The target is a thioesterase from Actinomycetes.

Target sequence: MARHTYRCPLRWADMDAYGHVNNVAFLRYLEEARIDFMFRLAPGEGDASFKGGSVVARHEIDYRHQLKHRHSPVDIDLWVTKIRAASAVLAYEVKDDDLVYARASTVIVPFDFKANRPRRLTDEETAFLEKYREDEA

Starting minibinder sequence: GVKLEVADDPELRDTEKLVRAVLEDFPDFKARLYKQGGYTVVVMPDETRPNTPDHQIIYQISIPGMTPEAMAEVVRIVLN

Predicted starting complex, target first:
């Protein structure tokens, strides 16, 4: 049972007028972690892999603490809570040693752009996702 | 009963028909269908979960070039 950790740098341009990371920037941080997971770590090449794209059908985000700018990165832990034949649910914590700033989930649907249809996860993709699966409590 | 709220837009007619047919198999779910920024968007609120400033749920099933058929298939996958 493993979580993927993405070390996410904070950008000055992401701060709102009050010096905190704005909510839209949190979505971009989650996207960076998701891309690192699905494009860099995950197996496969081309259109029949995660690199060919997917549909994000739903985000759910719980903002727990305000995140102020700093020069050290924030950690984004990413894991998998559900795997189906043609969808998966990713879970996230945006955190450091002291606080959890946000918790989130994303429903993804792999998509075949050549066929213009959702596609099934491959066996390799399923095995990859299973390595990061944590049972829901 | 009506489970799909659709914006008044003739470009949504094919998508409306197909998504409505999917929703017949999922009587507990409701959805809204509209256009935003040139994309067709389906929103399926989870009425059992709060949507507040501290807790956001963002529904968006849309990609450029997605057909009505593809949209309906994705909706079915998400609801199963």
């Amino acid at each position: 049972m493993a979580r993927h950790t993405y070390r996410c740098p904070l950008r000055w341009a992401d701060m709102d007028a009050y010096g905190h990371v704005n909510n839209v920037a949190f979505l971009r941080y989650l996207e960076e972690a998701r891309i690192d997971f699905m494009f860099r770590l995950a197996p496969g090449e081309g259109d029949a892999s995660f690199k060919g794209g997917s549909v994000v059908a739903r985000h759910e985000i719980d903002y727990r603490h305000q995140l102020k700018h700093r020069h050290s990165p924030v950690d984004i832990d990413l894991w998998v809570t559900k795997i189906r034949a043609a969808s998966a649910v990713l879970a996230y914590e945006v955190k450091d040693d002291d606080l959890v700033y946000a918790r989130a989930s994303t429903v993804i649907v792999p998509f075949d752009f050549k066929a213009n249809r959702p596609r099934r996860l491959t066996d390799e993709e399923t095995a990859f996702l299973e390595k990061y699966r944590e049972d829901e409590a | 009963g009506v489970k799909l709220e659709v914006a008044d837009d003739p470009e949504l007619r094919d998508t409306e028909k197909l998504v409505r047919a999917v929703l017949e198999d999922f009587p507990d779910f409701k959805a809204r269908l509209y256009k935003q920024g040139g994309y067709t968007v389906v929103v399926m609120p989870d009425e059992t979960r709060p949507n507040t400033p501290d807790h956001q749920i963002i529904y968006q099933i849309s990609i450029p070039g997605m057909t009505p058929e593809a949209m309906a298939e994705v909706v079915r996958i998400v609801l199963n």

All structures and outcomes described here are computed, with each effect judged at a predicted binding interface rather than measured.

## Variant 1: K30R

Given K30R, the model expects greatly diminished binding. Binder Lys30 lies in the second strand and has no consistent contact with the target, yet with arginine there the binder can no longer be placed reliably. The edit preserves the positive charge, and the contacts do not explain the loss. The starting sequence remains the working design.

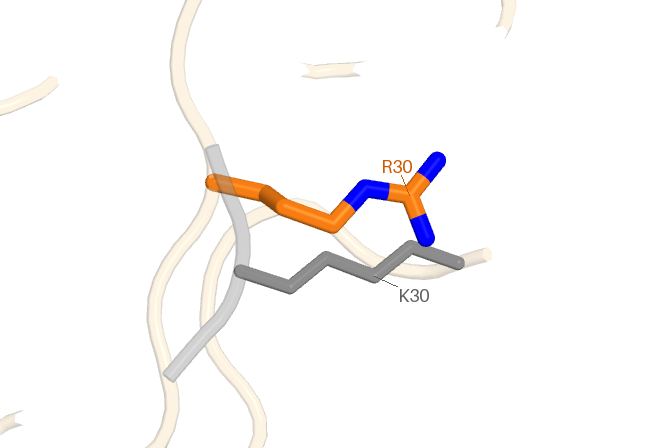
K30R is shown with the old side chain in gray and the new one in orange, and no target residue (blue in the close-ups) is near enough to be drawn. Here and below, any dashes link polar atoms that lie close in one sampled model; the description keeps to bonds found in a majority of the models.

## Variant 2: P45I and M71L

Relative to the working design, P45I with M71L is predicted to strengthen the association greatly. Neither binder position, 45 in the third strand or 71 in the second helix, contacts the target consistently before or after. Elsewhere, binder His55 gains contact with target Asp62, and binder Arg49 comes near the similarly charged target Arg58.

Isoleucine generally suits a strand better than proline, and leucine suits a helix, so the benefit may arise within the binder's fold. Neither edit can be credited alone, and both enter the working design.

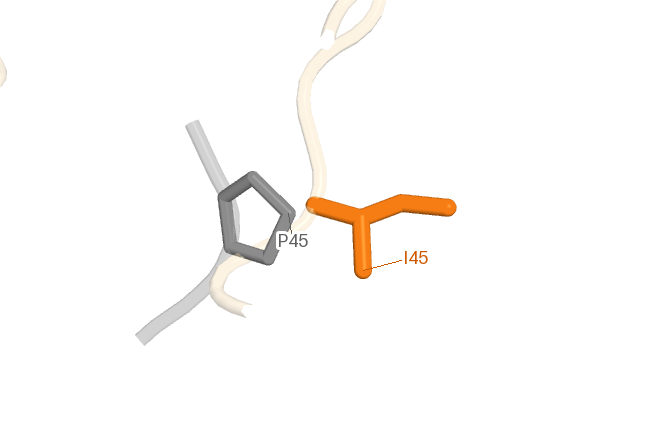
P45I is shown, with no target residue close enough to be drawn.

## Variant 3: I63K and E73H

For binding to the target, I63K with E73H is predicted to be strongly detrimental. Binder Ile63, in a loop, rests against target Val55 and Phe113, while binder Glu73, in the second helix, lies against target Pro118. The variant has no dependable bound arrangement. A charged lysine probably fits the hydrophobic patch poorly, although the histidine may also contribute. Both edits are dropped.

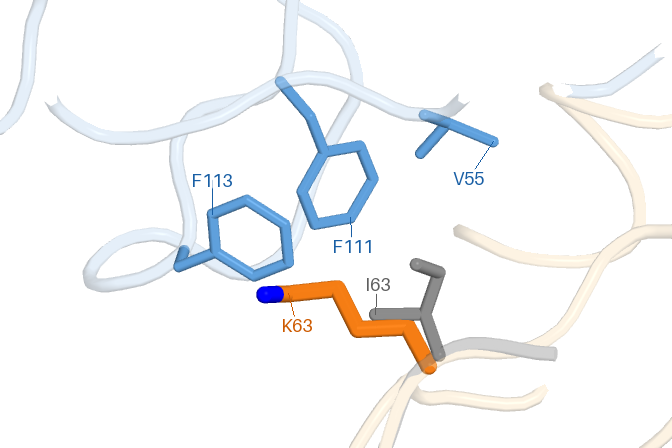
I63K is overlaid on the earlier design's pose, beside target Val55, Phe111 and Phe113.

## Variant 4: I58K and M66F

The variant carrying I58K and M66F is expected to bind far worse. Binder Ile58, in the fourth strand, shares a backbone hydrogen bond with target His59, and binder loop residue Met66 lies against target Phe111. After the edits, the binder's placement becomes uncertain. Either a charge in the paired strand or a rigid ring in place of flexible methionine could be responsible, and neither edit is kept.

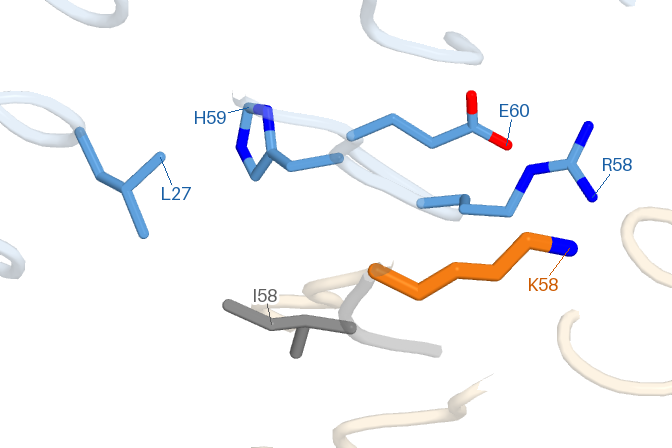
I58K is shown with target Leu27, Arg58, His59 and Glu60.

## Variant 5: D54R

Given D54R, the model expects essentially unaltered binding. This binder loop position keeps its backbone hydrogen bond to target Tyr63. The arginine adds a salt bridge to target Asp62 but also approaches target Arg64, so attraction and repulsion may roughly cancel. The working design retains Asp54.

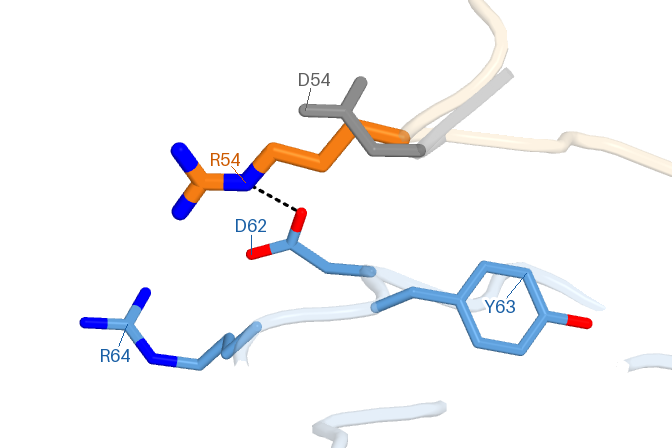
D54R is shown with target Asp62, Tyr63 and Arg64.

## Variant 6: D54E and Y59N

Relative to the working design, D54E with Y59N weakens the predicted association. Binder Glu54 preserves the backbone bond to target Tyr63. In the fourth strand, binder Asn59 still touches target Arg58 but lacks the hydrogen bond that tyrosine makes to it. Binder His55 also loses contact with target Asp62, while binder Gln56 gains a hydrogen bond to target Tyr63. The shorter reach of asparagine is a plausible cause, though it is not tested alone. Both edits are discarded.

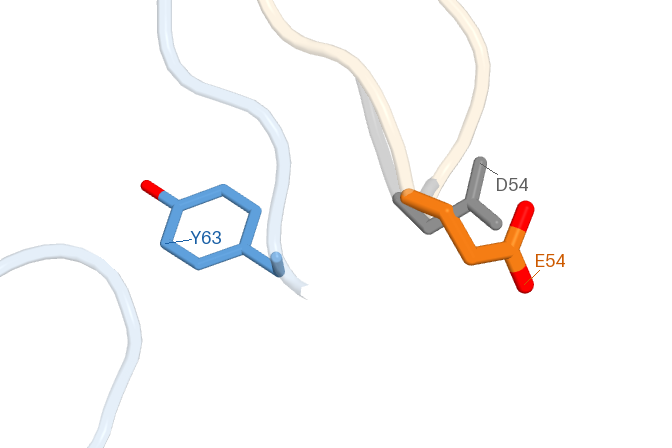
D54E is shown with target Tyr63.

## Variant 7: Q56N

For modelled binding to the target, Q56N is strongly detrimental. Binder position 56, in the fourth strand, keeps its backbone hydrogen bond with target Ile61, and the asparagine even gains contact with target Tyr63. The contacts therefore leave the loss unexplained. Asparagine is generally less favorable in strands than glutamine, which may matter where binder and target backbones pair. Gln56 stays.

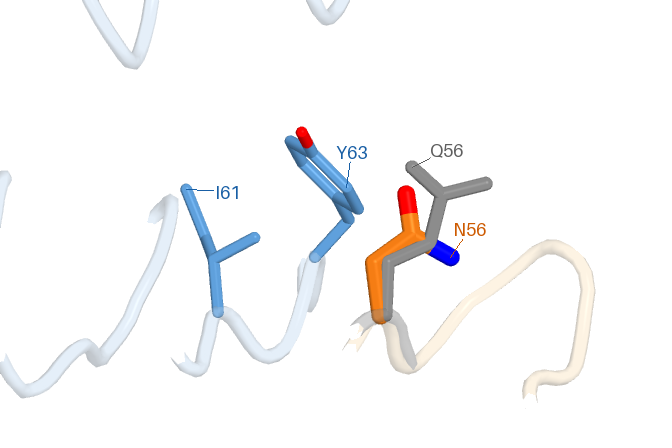
Q56N is shown with target Ile61 and Tyr63.

## Variant 8: Q60R

The Q60R variant is predicted to bind the target better. At this position in the binder's fourth strand, glutamine and arginine make the same backbone hydrogen bond with target Ala57, and no new contact accounts for the gain. Arginine is long and compatible with a strand, but any contribution from its charge remains conjecture. Q60R joins P45I and M71L in the working design.

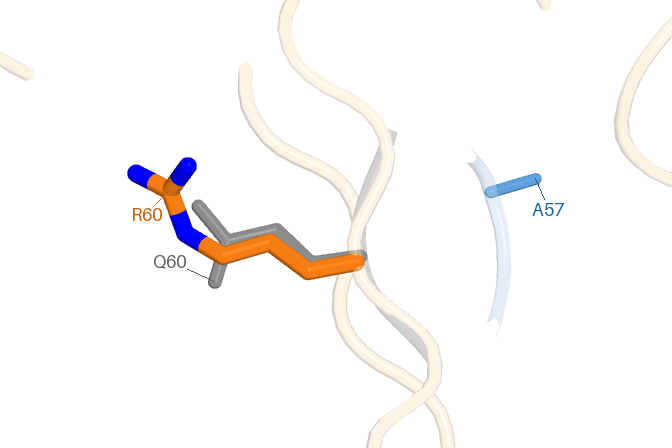
Q60R is shown with target Ala57.

## Variant 9: A70I

Given A70I, the model expects sharply diminished binding. Binder Ala70, in the second helix, fits against target Phe111 and Asn116, whereas isoleucine contacts target Arg117 instead. Binder Val74 loses target Phe111 and binder His55 loses target Asp62, although binder Gln56 gains packing and a hydrogen bond with target Tyr63. The branched side chain appears too bulky for this close approach and may displace the helix. Ala70 is retained.

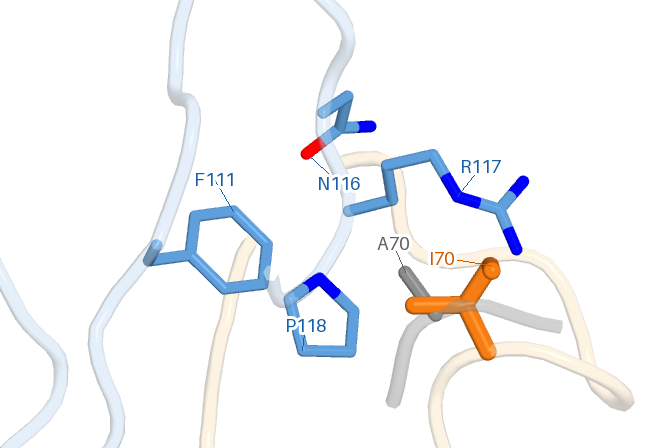
A70I is shown with target Phe111, Asn116, Arg117 and Pro118.

## Variant 10: Q56N and R60M

Relative to the working design, Q56N with R60M greatly weakens the computed association. Binder Gln56 and Arg60 pair through their backbones with target Ile61 and Ala57, respectively, and with both replaced the model finds no reliable complex. Q56N is already unfavorable in variant 7, so the loss says little about methionine at position 60. Neither edit is carried forward.

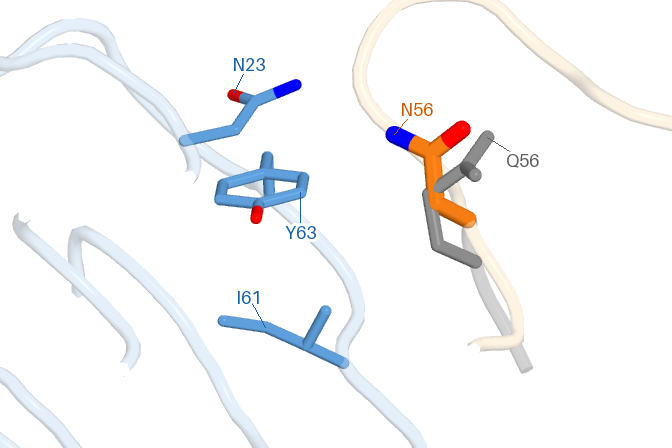
Q56N is shown with target Asn23, Ile61 and Tyr63.

## Variant 11: Q56N

For binding to the target, Q56N alone, now in the presence of binder Arg60, is predicted to be severely detrimental. Binder Gln56 supplies a backbone bond to target Ile61, whereas the asparagine variant cannot be positioned with confidence. Q56N thus suffices for a loss like that in variant 10, possibly by unsettling the pairing strand. The working design is unchanged.

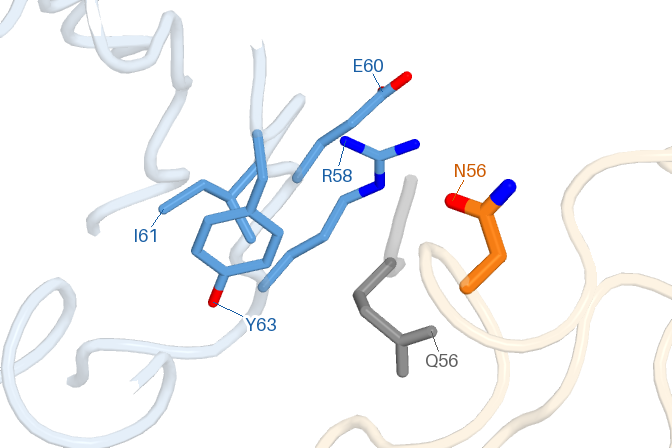
Q56N is overlaid on the earlier design's pose, beside target Arg58, Glu60, Ile61 and Tyr63.

## Variant 12: I63Y

The I63Y variant is expected to bind about as well as the working design. Binder Tyr63 keeps the contact that isoleucine makes with target Val55, reaches target Phe113 and forms a hydrogen bond to the backbone of target Val56. Binder Val74, however, loses contact with target Pro118. The patch seems to accommodate an aromatic ring, with the local gains perhaps offset along the helix. The edit is not adopted.

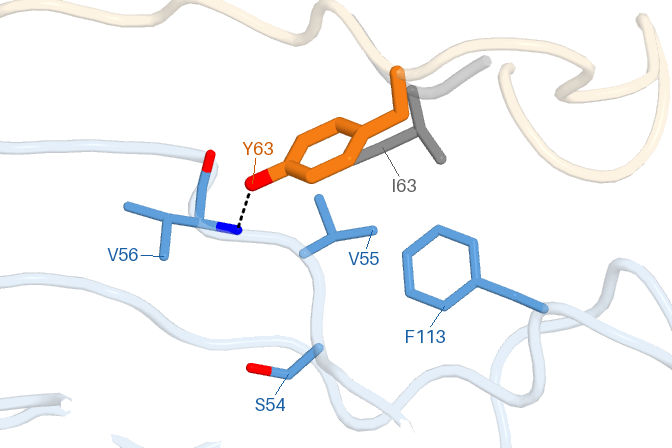
I63Y is shown with target Ser54, Val55, Val56 and Phe113.

## Variant 13: I63V

Given I63V, the model expects little change in binding. The smaller binder side chain still meets target Val55 and also touches target Phe113. Together with the tyrosine result, this suggests that the loop position tolerates a range of sizes when the residue offers a nonpolar surface. Ile63 remains in the working design.

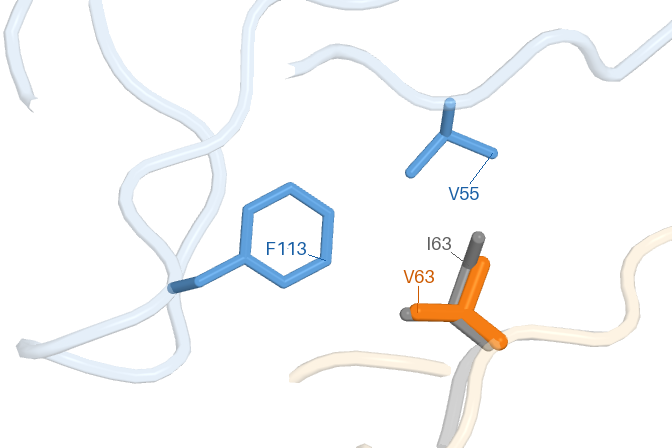
I63V is shown with target Val55 and Phe113.

## Variant 14: H55L

Relative to the working design, H55L is predicted to weaken the association greatly. Binder His55, at the start of the fourth strand, forms a hydrogen bond to target Glu60 and lies against both that residue and target Asp62. With leucine, no trustworthy binding mode emerges. A nonpolar side chain cannot supply the hydrogen bond and probably suits this acidic surface poorly. The edit is dropped.

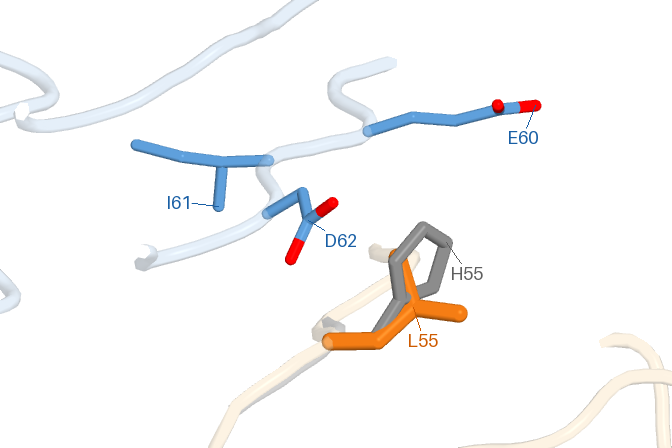
H55L is shown with target Glu60, Ile61 and Asp62.

## Variant 15: I58T

For computed binding to the target, I58T is detrimental. The backbone hydrogen bond between binder position 58 and target His59 persists, so the contacts offer no direct explanation. Threonine is branched like isoleucine but smaller and more polar, and it may provide less hydrophobic cover near target Leu27, which binder Ile58 touches in the starting design. Ile58 is kept.

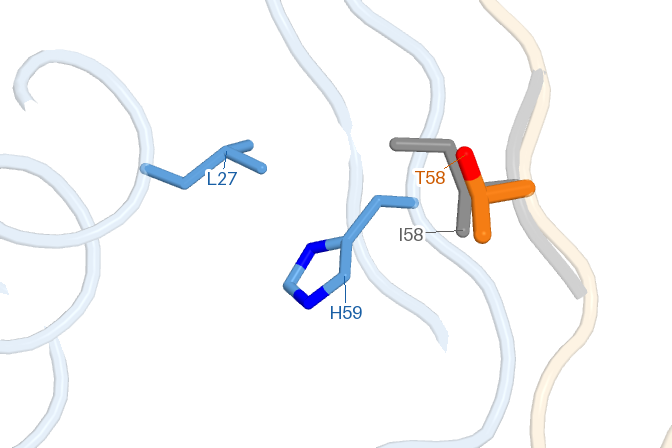
I58T is shown with target Leu27 and His59.

## Variant 16: P53D and M66A

The variant carrying P53D and M66A is predicted to bind worse. Binder loop position 53 only grazes target Asn23 and Tyr63, as either proline or aspartate. At binder position 66, alanine gives up the contact of methionine with target Phe111 and merely brushes target Asn116. Lost hydrophobic packing is the likelier cause, but removing proline could also loosen its loop. Neither edit is retained.

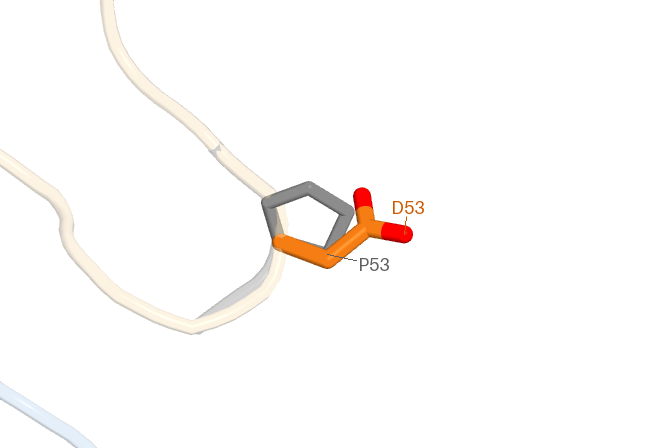
P53D is shown, with no target residue close enough to be drawn.

## Variant 17: H55R and M66L

Given H55R and M66L, the model expects greatly diminished binding. Binder Arg55 forms a salt bridge with target Glu60 but lacks the close fit of histidine against target Glu60 and Asp62. Binder Leu66 preserves the contact with target Phe111. This suggests that complementary charge cannot replace the shape of histidine, although an effect of M66L cannot be excluded. Both edits are discarded.

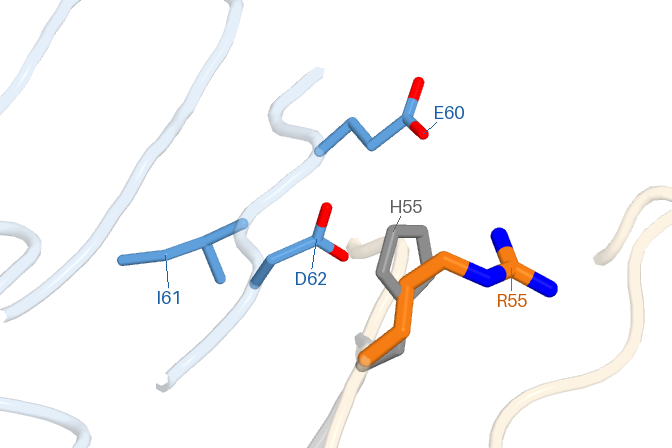
H55R is shown with target Glu60, Ile61 and Asp62.

## Variant 18: I57P

Relative to the working design, I57P greatly weakens the modelled association. Binder Ile57 rests against target Glu60, whereas proline makes only marginal contact with target His59 and Glu60. Binder His55 also loses target Asp62, and binder Ile77 loses target Ala86. Proline restricts the backbone and lacks an amide hydrogen, so it probably distorts the fourth strand, with effects reaching the helix. Ile57 stays.

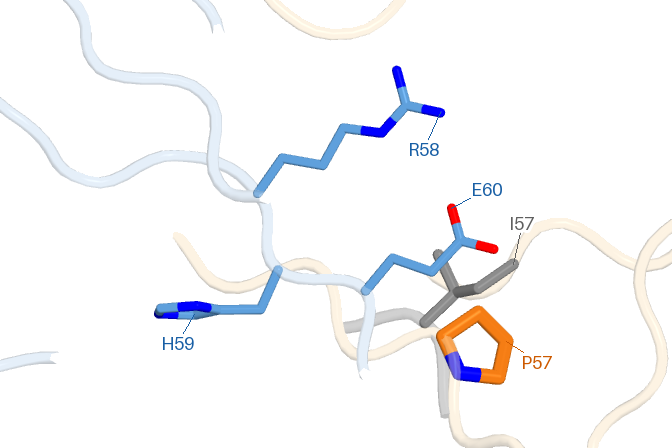
I57P is shown with target Arg58, His59 and Glu60.

## Variant 19: H55N

For binding to the target, H55N is predicted to be strongly detrimental. Where binder His55 engages target Glu60 and Asp62, asparagine leaves the binder without a well-defined placement. Because asparagine can also donate hydrogen bonds, polarity alone seems insufficient, and the reach and flat ring of histidine may both matter. The edit is not kept.

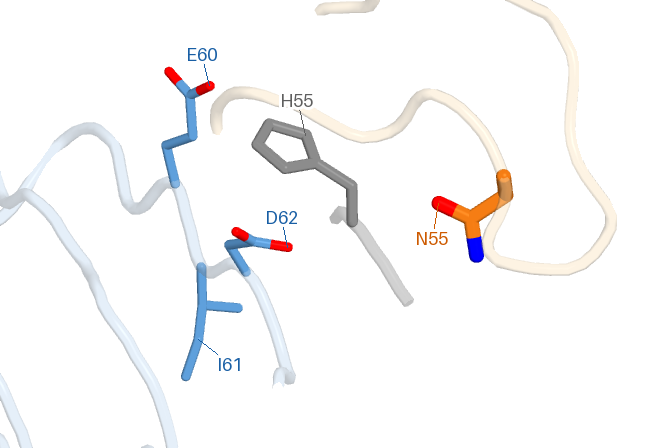
H55N is overlaid on the earlier design's pose, beside target Glu60, Ile61 and Asp62.

## Final design and target preferences

The best design overall is variant 8, which carries P45I, M71L and Q60R. It is predicted to bind far better than the starting design, and its interface is modelled with confidence.

Final sequence: GVKLEVADDPELRDTEKLVRAVLEDFPDFKARLYKQGGYTVVVMIDETRPNTPDHQIIYRISIPGMTPEALAEVVRIVLN

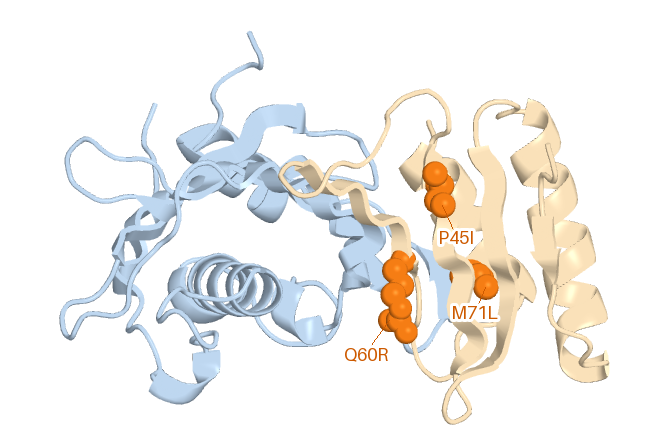
The whole final complex is shown with the target in pale blue, the binder in pale orange and the side chains that differ from the start as orange spheres.

The predictions favor a binder strand that pairs with the target's own, with binder positions 54, 56, 58 and 60 making backbone hydrogen bonds to target Tyr63, Ile61, His59 and Ala57. Along this binder strand they prefer histidine at 55, facing target Glu60 and Asp62, glutamine over asparagine at 56, isoleucine at 57 and 58, and arginine over glutamine at 60. Binder Tyr59 against target Arg58 is probably useful, and binder Arg49 forms a salt bridge with target Glu60. Binder position 54 accepts either charge.

The modelled interface also rests on hydrophobic packing. Binder position 63 accepts isoleucine, valine or tyrosine against target Val55, while binder Met66 and the small Ala70 cover target Phe111. Binder Val74 and Ile77, which are not varied, meet target Val109 and Pro118, beside a salt bridge from binder Glu73 to target Arg117. Away from direct contact, binder Ile45 and Leu71 are favored as a pair.

Within the binder, the predictions argue against replacing His55, placing asparagine at 56, proline at 57 or threonine at 58, and adding bulk at 70. They also disfavor K30R, for no evident reason. Lysine at 58 or 63 and alanine at 66 are suspect, although each appears only alongside another edit.